# A minibinder strand surface against bacterial hydroxyacylglutathione hydrolase

The starting design was a 68-residue minibinder that laid three strands against a largely loop-built surface of a bacterial hydroxyacylglutathione hydrolase. All structures and binding effects described here were computed, not measured.

Target sequence: MAQTRTVKGACVPIEYLVLGMLQNNVYLISDGSATIVVDPSCKADDILGAANGSVDAIVLTHRHSDHVGAAKELRDKTGATVVASAVDAPIISGERKLPRDDTRFAPCPVDHVVNDGDVLKIGNMPWKVILTPGHTEGSMCLFIDSQFGTDIAAAPVLVSGDTLFCGSIGRTDFAGGDMGAMRRSLKRLAVLPDDTIVLPGHNDLTTIGAERKRVFAYYA

Starting design: MEIKFPVEVISYEYDGEQVYVLEVAIWVDGKLVAYVEQEITKEEYEEVKNANDEEKKKLAIRIILERL

Structure prediction before any mutation:
């Protein structure tokens, strides 16, 4: 049975599950008034149970099957608003057909489409959308500033999907991948505060500061 | 050395057709060393879905070998 893990020091309460064949990090983010699920890979009932039966939004960082696999089922069970970037939304919804090897998931309606620079307000949480093409053409990150909450010492948060990992980056050799775009996207992330907690789609959490002498030095 | 060999099946609709896929991963000391996705029949899907973890591994090997 999957157990939640807690993200310490974040400016917003965050827990996560590690689910599926590729050990995806599925984030549960709540400000007390609204709950976000990020990249529900699989096992919708386990995710819903960990969210205490209530999900207001499902945020999809990109269109790959291991990040969207439970989105349709979770949306059907909760009525949550599904959010994705304008570039990936048509693929996630099935409006744009890719070969079936590239879309191994149930198509999911996207209720709210976001663009670069948008502020996605869920509950009282103002998430800045940063489009970060490279892993896919429609990959995005979400950033929330430390000035959110009442604890000014708490760290900002970056949901990075498969753009920035602890010590590595997402592959750029799948369909829609582009190493030049990835390098430009990483440069945009490098301007964020050093204490920003990074929540990647896979593997360990990191911070922007920890990656300065690793990922950012090599690619950005 | 710790080896994990998870096996799962998924199904989904594509263009009005039901598609069934076998997923196999091999993890060695926490690192992914292999990941296989194999489109399978509905009968193979039901066999694997209803099997316990050890039987799933044997079925996955058989299913993959039949296609070599």
């Amino acid at each position: 049975m999957a157990q939640t893990r807690t993200v310490k020091g974040a400016c917003v309460p965050i827990e996560y599950l590690v689910l599926g064949m590729l050990q995806n990090n599925v984030y549960l983010i709540s400000d007390g008034s609204a709950t976000i699920v990020v990249d529900p890979s699989c096992k919708a009932d386990d995710i819903l149970g960990a969210a205490n039966g209530s999900v207001d939004a499902i945020v999809l960082t990109h269109r790959h099957s291991d990040h969207v696999g439970a989105a349709k089922e979770l949306r059907d069970k909760t009525g949550a608003t599904v959010v994705a970037s304008a570039v990936d939304a048509p693929i996630i919804s099935g409006e744009r057909k890719l070969p079936r090897d590239d879309t191994r998931f149930a198509p999911c309606p996207v209720d709210h489409v976001v663009n670069d620079g948008d502020v996605l307000k869920i509950g009282n949480m103002p998430w800045k959308v940063i489009l970060t093409p490279g892993h896919t053409e429609g990959s995005m990150c979400l950033f929330i500033d430390s000035q959110f909450g009442t604890d000014i010492a708490a760290a900002p948060v970056l949901v990075s999907g498969d753009t920035l990992f602890c010590g590595s980056i997402g592959r750029t050799d799948f369909a829609g991948g582009d190493m030049g775009a990835m390098r430009r996207s990483l440069k945009r992330l490098a301007v964020l505060p050093d204490d920003t907690i990074v929540l990647p789609g896979h593997n360990d959490l990191t911070t922007i500061g920890a990656e300065r002498k690793r990922v950012f030095a090599y690619y950005a | 050395m710790e080896i994990k060999f998870p096996v799962e099946v998924i199904s989904y609709e594509y263009d009005g057709e039901q598609v069934y896929v076998l997923e196999v991963a091999i993890w060695v000391d926490g690192k992914l060393v292999a990941y296989v996705e194999q489109e399978i029949t509905k009968e193979e899907y039901e066999e694997v879905k209803n099997a316990n973890d050890e039987e799933k591994k044997k079925l996955a090997i058989r299913i993959i070998l039949e296609r070599l």

The binder covered two patches of the target. At a hydrophobic loop, binder Pro6, Glu8 and Glu23 surrounded target Met21, while binder Trp27, Leu32 and Tyr35 rested on target Leu22. Trp27 also hydrogen-bonded to the Met21 backbone. Along a basic stretch, binder Tyr12, Tyr14, Val19 and Val21 supplied packing, and acidic side chains formed salt bridges: Asp15 with target Lys97, Glu17 and Glu39 with target Arg100, and Glu37 with target Arg104.

Each step applied changes chosen by a script to the best design so far, called the reference.

## The basic stretch and the edges of the site

Step 1 combined E23M on strand 2 with E39D on strand 3, and the variant outperformed the starting design in silico. Met23 kept the contact with target Met21, now without a charge beside that nonpolar side chain. Glu39 had paired with target Arg100 but lay near the like-charged target Asp101. The shorter Asp39 avoided that neighbor and bridged to both Arg100 and Arg104.

Binder Tyr12 also gained hydrogen bonds to target Arg100 and the Phe105 backbone, while binder Tyr14 and Val19 lost their packing against Arg100. Either change could account for the gain, and both entered the new reference.

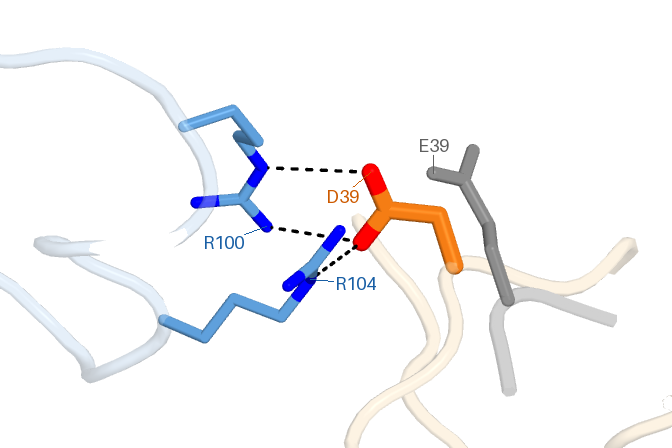
E39D beside target Arg100 and Arg104, with the old side chain in gray, the new one in orange and target residues in blue. In every panel, a dashed line is a polar contact in that particular model; a bond that most other predictions lack is treated as absent in the text.

In step 2, D15S in a loop and L32Y on strand 3 together scored far below the reference and were dropped. Ser15 reduced the salt bridge with target Lys97 to a hydrogen bond, while Tyr32 lay against target Leu22 as leucine had. Weaker charge pairing or the bulkier ring may have been responsible.

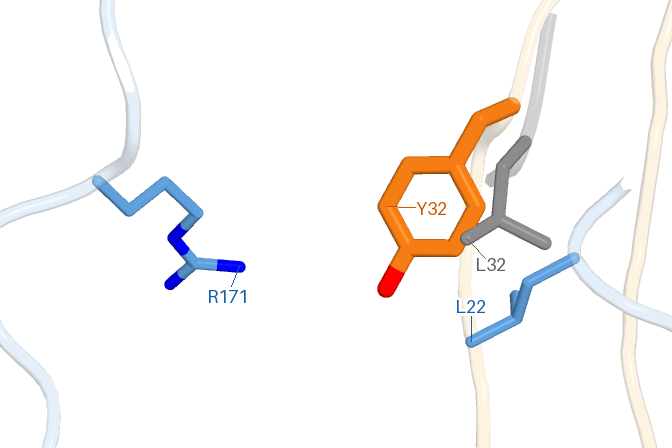
L32Y with target Leu22 and Arg171.

Step 3, Y14R on strand 1 with S37 replacing glutamate on strand 3 (E37S), was predicted to improve binding. In the reference, Tyr14 rested on target Pro107. Arg14 kept that contact and added hydrogen bonds to the backbone of target Thr103 and Phe105, a natural role for a long donor side chain facing loop carbonyls.

Ser37 gave up the glutamate's hydrogen bond to target Ser65 and its packing against target Arg104. However, it retained a backbone hydrogen bond with Arg104 and also bonded to that residue through its side chain. Both changes were carried forward.

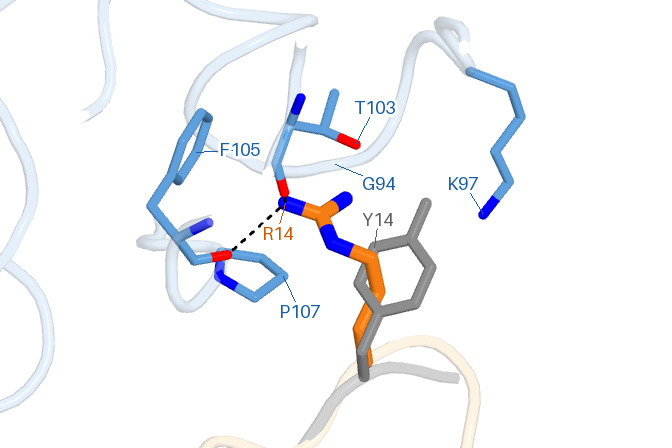
Y14R with target Gly94, Lys97, Thr103, Phe105 and Pro107.

## Around target Arg104 and Phe105

Y12I, alone on strand 1 in step 4, was predicted to impair binding severely and was rejected. Tyr12 had lain across target Arg104, Phe105 and Ala106. Isoleucine still touched Arg104 and Phe105, but lost Ala106 and the hydrogen bond to the Phe105 backbone. Binder Asp39 also parted from target Arg100. A short, branched side chain apparently could not replace the reach and flat face of the ring.

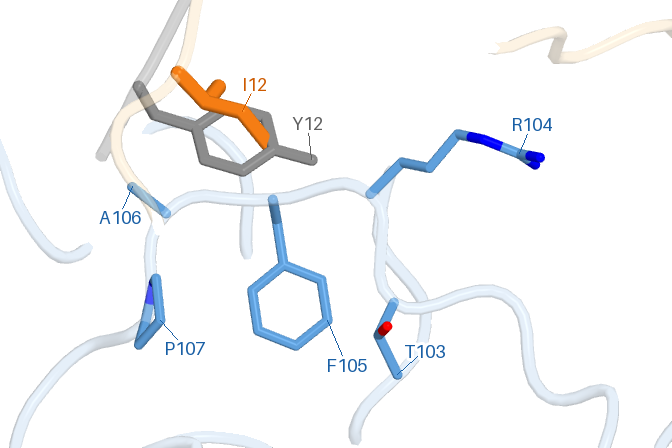
Y12I beside the target segment from Thr103 to Pro107.

Step 5 introduced V21G and V24L on strand 2, and the pair underperformed the reference in silico. Val21 had packed against target Arg104, which glycine scarcely reached, and binder Tyr12 lost its hydrogen bond to the target backbone. Position 24 only grazed target Met21 with either side chain. Lost packing and glycine's poor strand propensity offer a plausible explanation, although V24L was not tested separately. Neither change was kept.

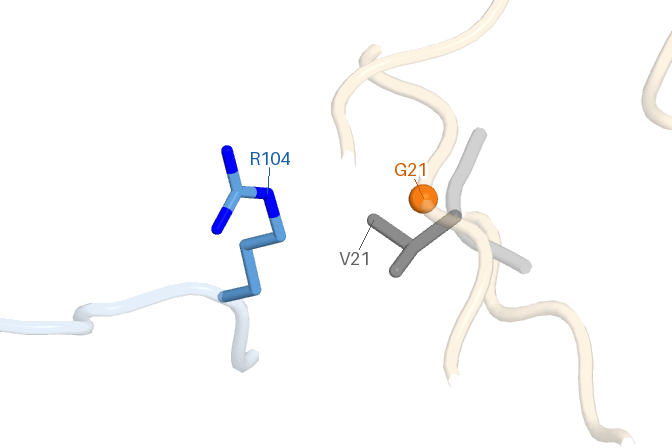
V21G next to target Arg104.

With R14I and S37E, step 6 scored below the reference and was set aside. Isoleucine has no side-chain donor, so the hydrogen bonds from position 14 to target Thr103 and Phe105 disappeared. Glu37 regained target Ser65 and formed a salt bridge with target Arg104 in place of the serine's hydrogen bonds. An added charge pair was thus not enough to carry the combination.

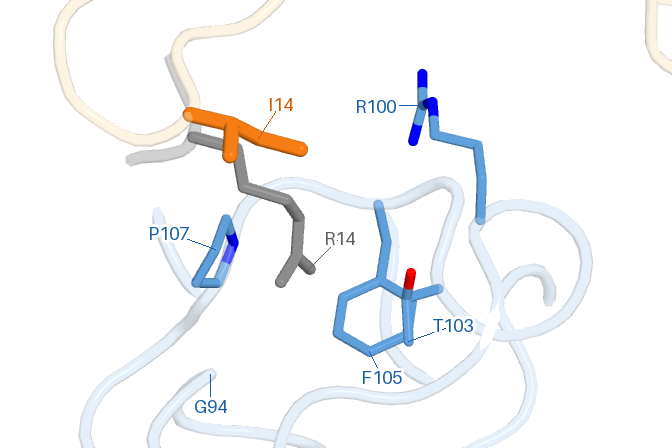
R14I with target Gly94, Arg100, Thr103, Phe105 and Pro107.

## Along strand 1, from target Met21 to Pro107

Step 7 paired E8P on strand 1 with Q38S on strand 3 and scored far below the reference, which stayed in place. The contacts did not explain this: position 8 still lay against target Met21, and position 38 remained at the fringe of target Arg104. Proline lacks a backbone NH and restricts the chain, so it may have disturbed the strand itself.

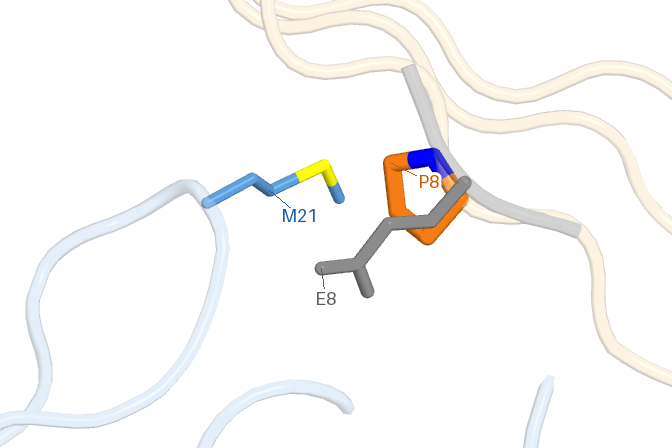
E8P next to target Met21.

R14H and the strand 2 change E17Q, in step 8, were predicted to impair binding and were not retained. His14 stayed against target Pro107 but made none of arginine's hydrogen bonds to the loop backbone, probably because it is shorter. Glu17 had only brushed target Arg100, and Gln17 had no consistent partner, so the more evident loss was at position 14.

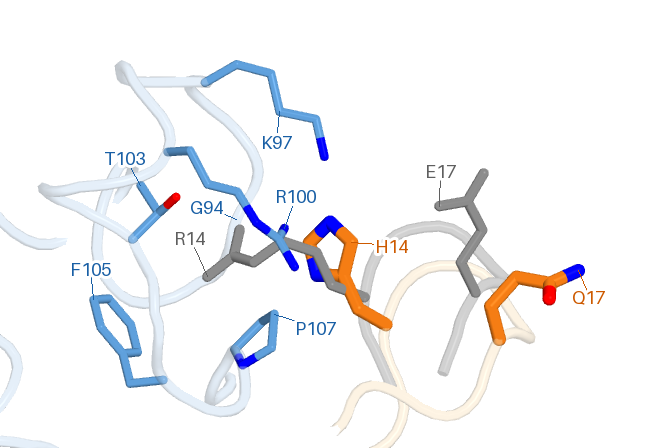
R14H and E17Q with target Gly94, Lys97, Arg100, Thr103, Phe105 and Pro107.

In step 9, the strand 1 changes V7W and Y12M underperformed heavily in silico and were discarded. The variant could not be placed reliably on the target, leaving no new contacts to interpret. It lacked the ring that had covered target Arg104 to Ala106, and it carried a large indole where Val7 had hardly met target Met21. Either could have been disruptive.

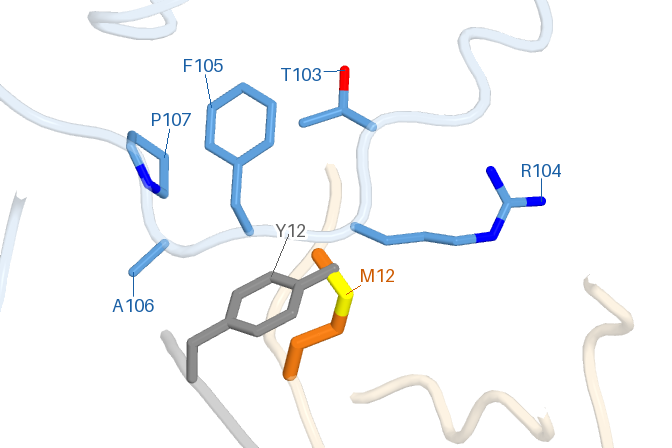
Y12M with target Thr103, Arg104, Phe105, Ala106 and Pro107.

Y12F, in step 10, scored about level with the reference, which kept its tyrosine. Phe12 preserved the packing against target Arg104, Phe105 and Ala106 without the hydrogen bond to the Phe105 backbone. Set beside Y12I, this suggested that the aromatic ring mattered much more than the hydroxyl.

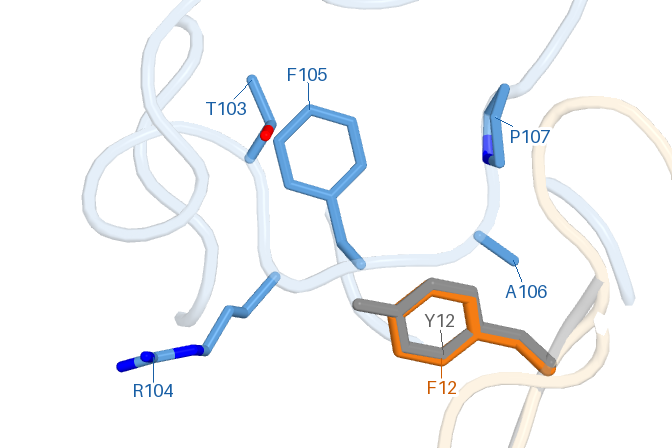
Y12F alongside target Thr103 through Pro107.

Step 11 made the single strand 1 change P6L, which scored above the reference and was adopted. Both residues contacted target Met21, and binder Trp27 lost its packing there, so the contacts gave no clear reason. Leucine may fit the methionine better, or it may allow a more regular strand than proline does.

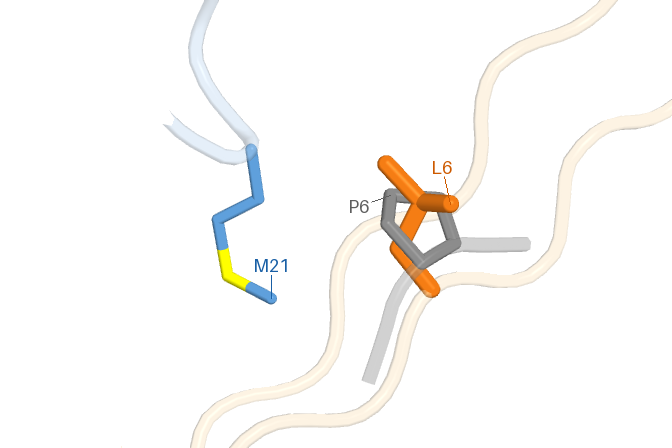
P6L beside target Met21.

## Across the sheet, facing both patches

Step 12 combined Y12M with S37D and was predicted to impair binding greatly, so neither change was kept. No dependable model of the complex emerged. Aspartate might seem a good partner for target Arg104, but it replaced a serine already hydrogen-bonded there, and the ring at position 12 was removed at the same time. Their effects could not be separated.

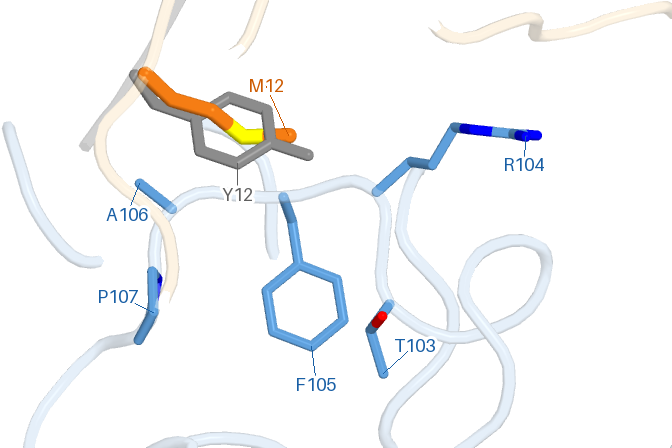
Y12M, with the variant laid onto the earlier design's pose, beside target Thr103 through Pro107.

Y12R and S37Y, in step 13, scored far below the reference and were rejected. The binding arrangement was again uncertain. Judging from the reference, Arg12 would bring positive charge close to target Arg104, and Tyr37 would put a large ring where a small polar group had met that same residue.

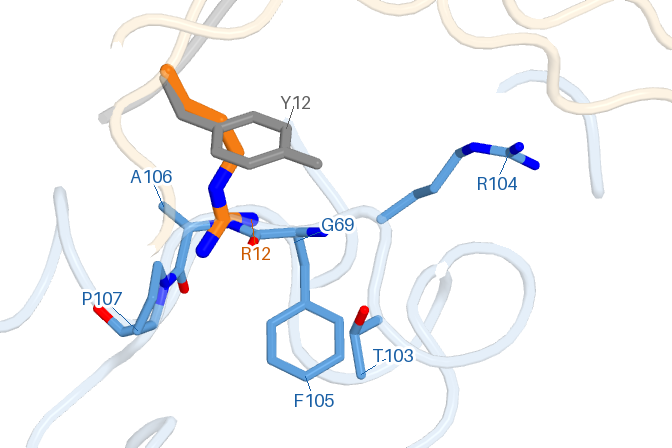
Y12R, with the variant superimposed on the earlier design's pose, near target Gly69 and Thr103 through Pro107.

In step 14, A25L on strand 2 underperformed by a wide margin in silico, and alanine was retained. Its methyl group had sat directly against target Met21, whereas the leucine variant found no well-defined position on the target. The likely cause was crowding: a hydrophobic contact can accept a larger side chain only where there is room.

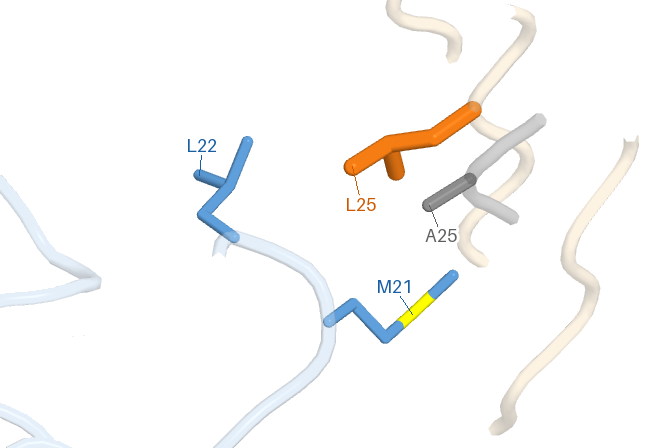
A25L with target Met21 and Leu22.

Step 15 brought E8V together with S37A, scored far below the reference and was dropped. Val8 maintained contact with target Met21. Ala37 touched target Arg104 but no longer hydrogen-bonded to it, and binder Tyr12 lost its bond to the target Phe105 backbone. The missing serine hydroxyl is a plausible cause, but Glu8 had also been replaced in step 7 and may have mattered in its own right.

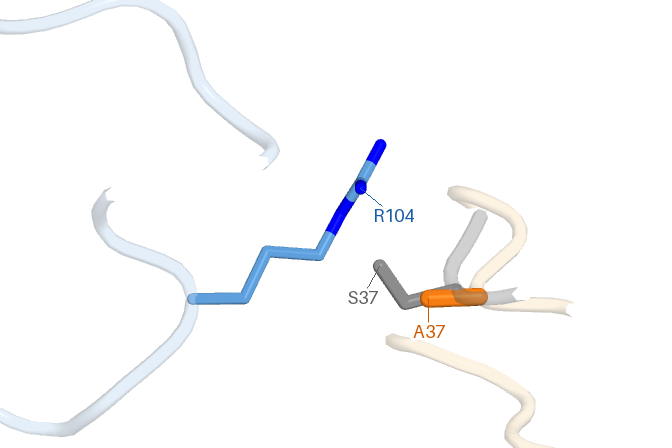
S37A next to target Arg104.

R14H alone, in step 16, was predicted to impair binding, and arginine stayed. As in step 8, histidine kept target Pro107 and lost the backbone of target Thr103 and Phe105. A new hydrogen bond from binder Tyr12 to target Arg100 did not compensate. This isolated change supported the inference that arginine's reach to the loop backbone was useful.

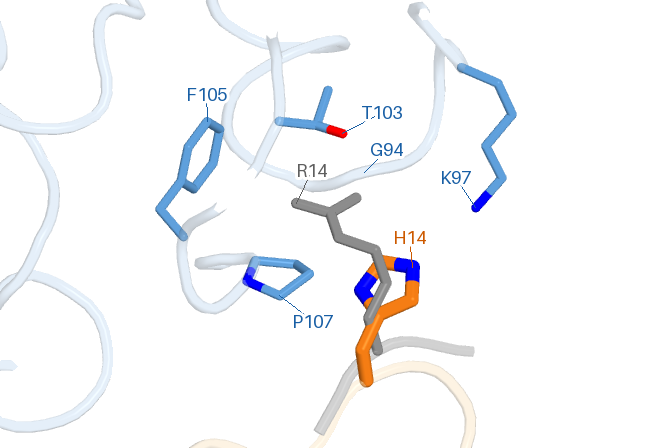
R14H with target Gly94, Lys97, Thr103, Phe105 and Pro107.

Step 17, L32V with D39N, left predicted binding essentially unchanged and was not adopted. Val32 still met target Leu22, while Asn39 exchanged the salt bridges to target Arg100 and Arg104 for a hydrogen bond to Arg104. Unless the changes offset each other, a negative charge at position 39 was dispensable.

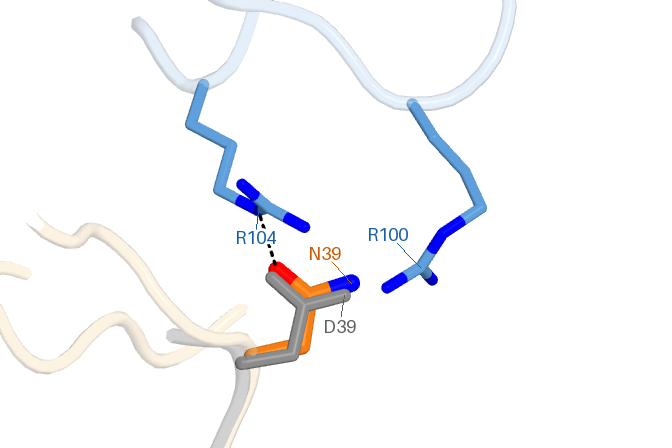
D39N beside target Arg100 and Arg104.

## The interface as a whole

The best design was the reference established in step 11. It carried P6L, Y14R, E23M, E37S and E39D, and it far outperformed the starting design in silico.

Final design: MEIKFLVEVISYERDGEQVYVLMVAIWVDGKLVAYVSQDITKEEYEEVKNANDEEKKKLAIRIILERL

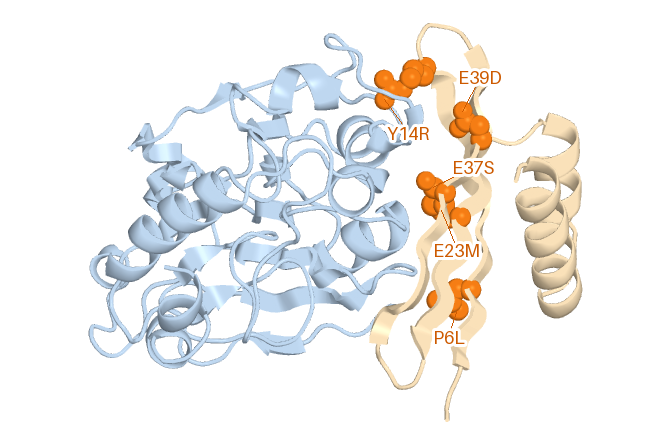
The whole final complex, with the target in pale blue, the binder in pale orange and side chains that differ from the start as orange spheres.

Against the target loop from Thr103 to Pro107, the predictions favored an aromatic ring at binder position 12, either tyrosine or phenylalanine, and arginine at 14 to reach the backbone. They also favored a small hydrogen-bonding serine at 37 and valine packing at 21, though both were tested only alongside other changes. A short polar residue appeared sufficient at 39, and the pairing of binder Asp15 with target Lys97 may be worth preserving.

Around target Met21 and Leu22, the predictions favored a closely fitted nonpolar surface, with leucine at binder position 6 and a small alanine at 25. The best design completed it with Met23, Leu32 and the untested Trp27 and Tyr35, and retained Glu8. The clearest changes to avoid were removing the ring at 12, shortening Arg14 and crowding position 25. On less direct evidence, the predictions also disfavored introducing glycine or proline into the contacting strands.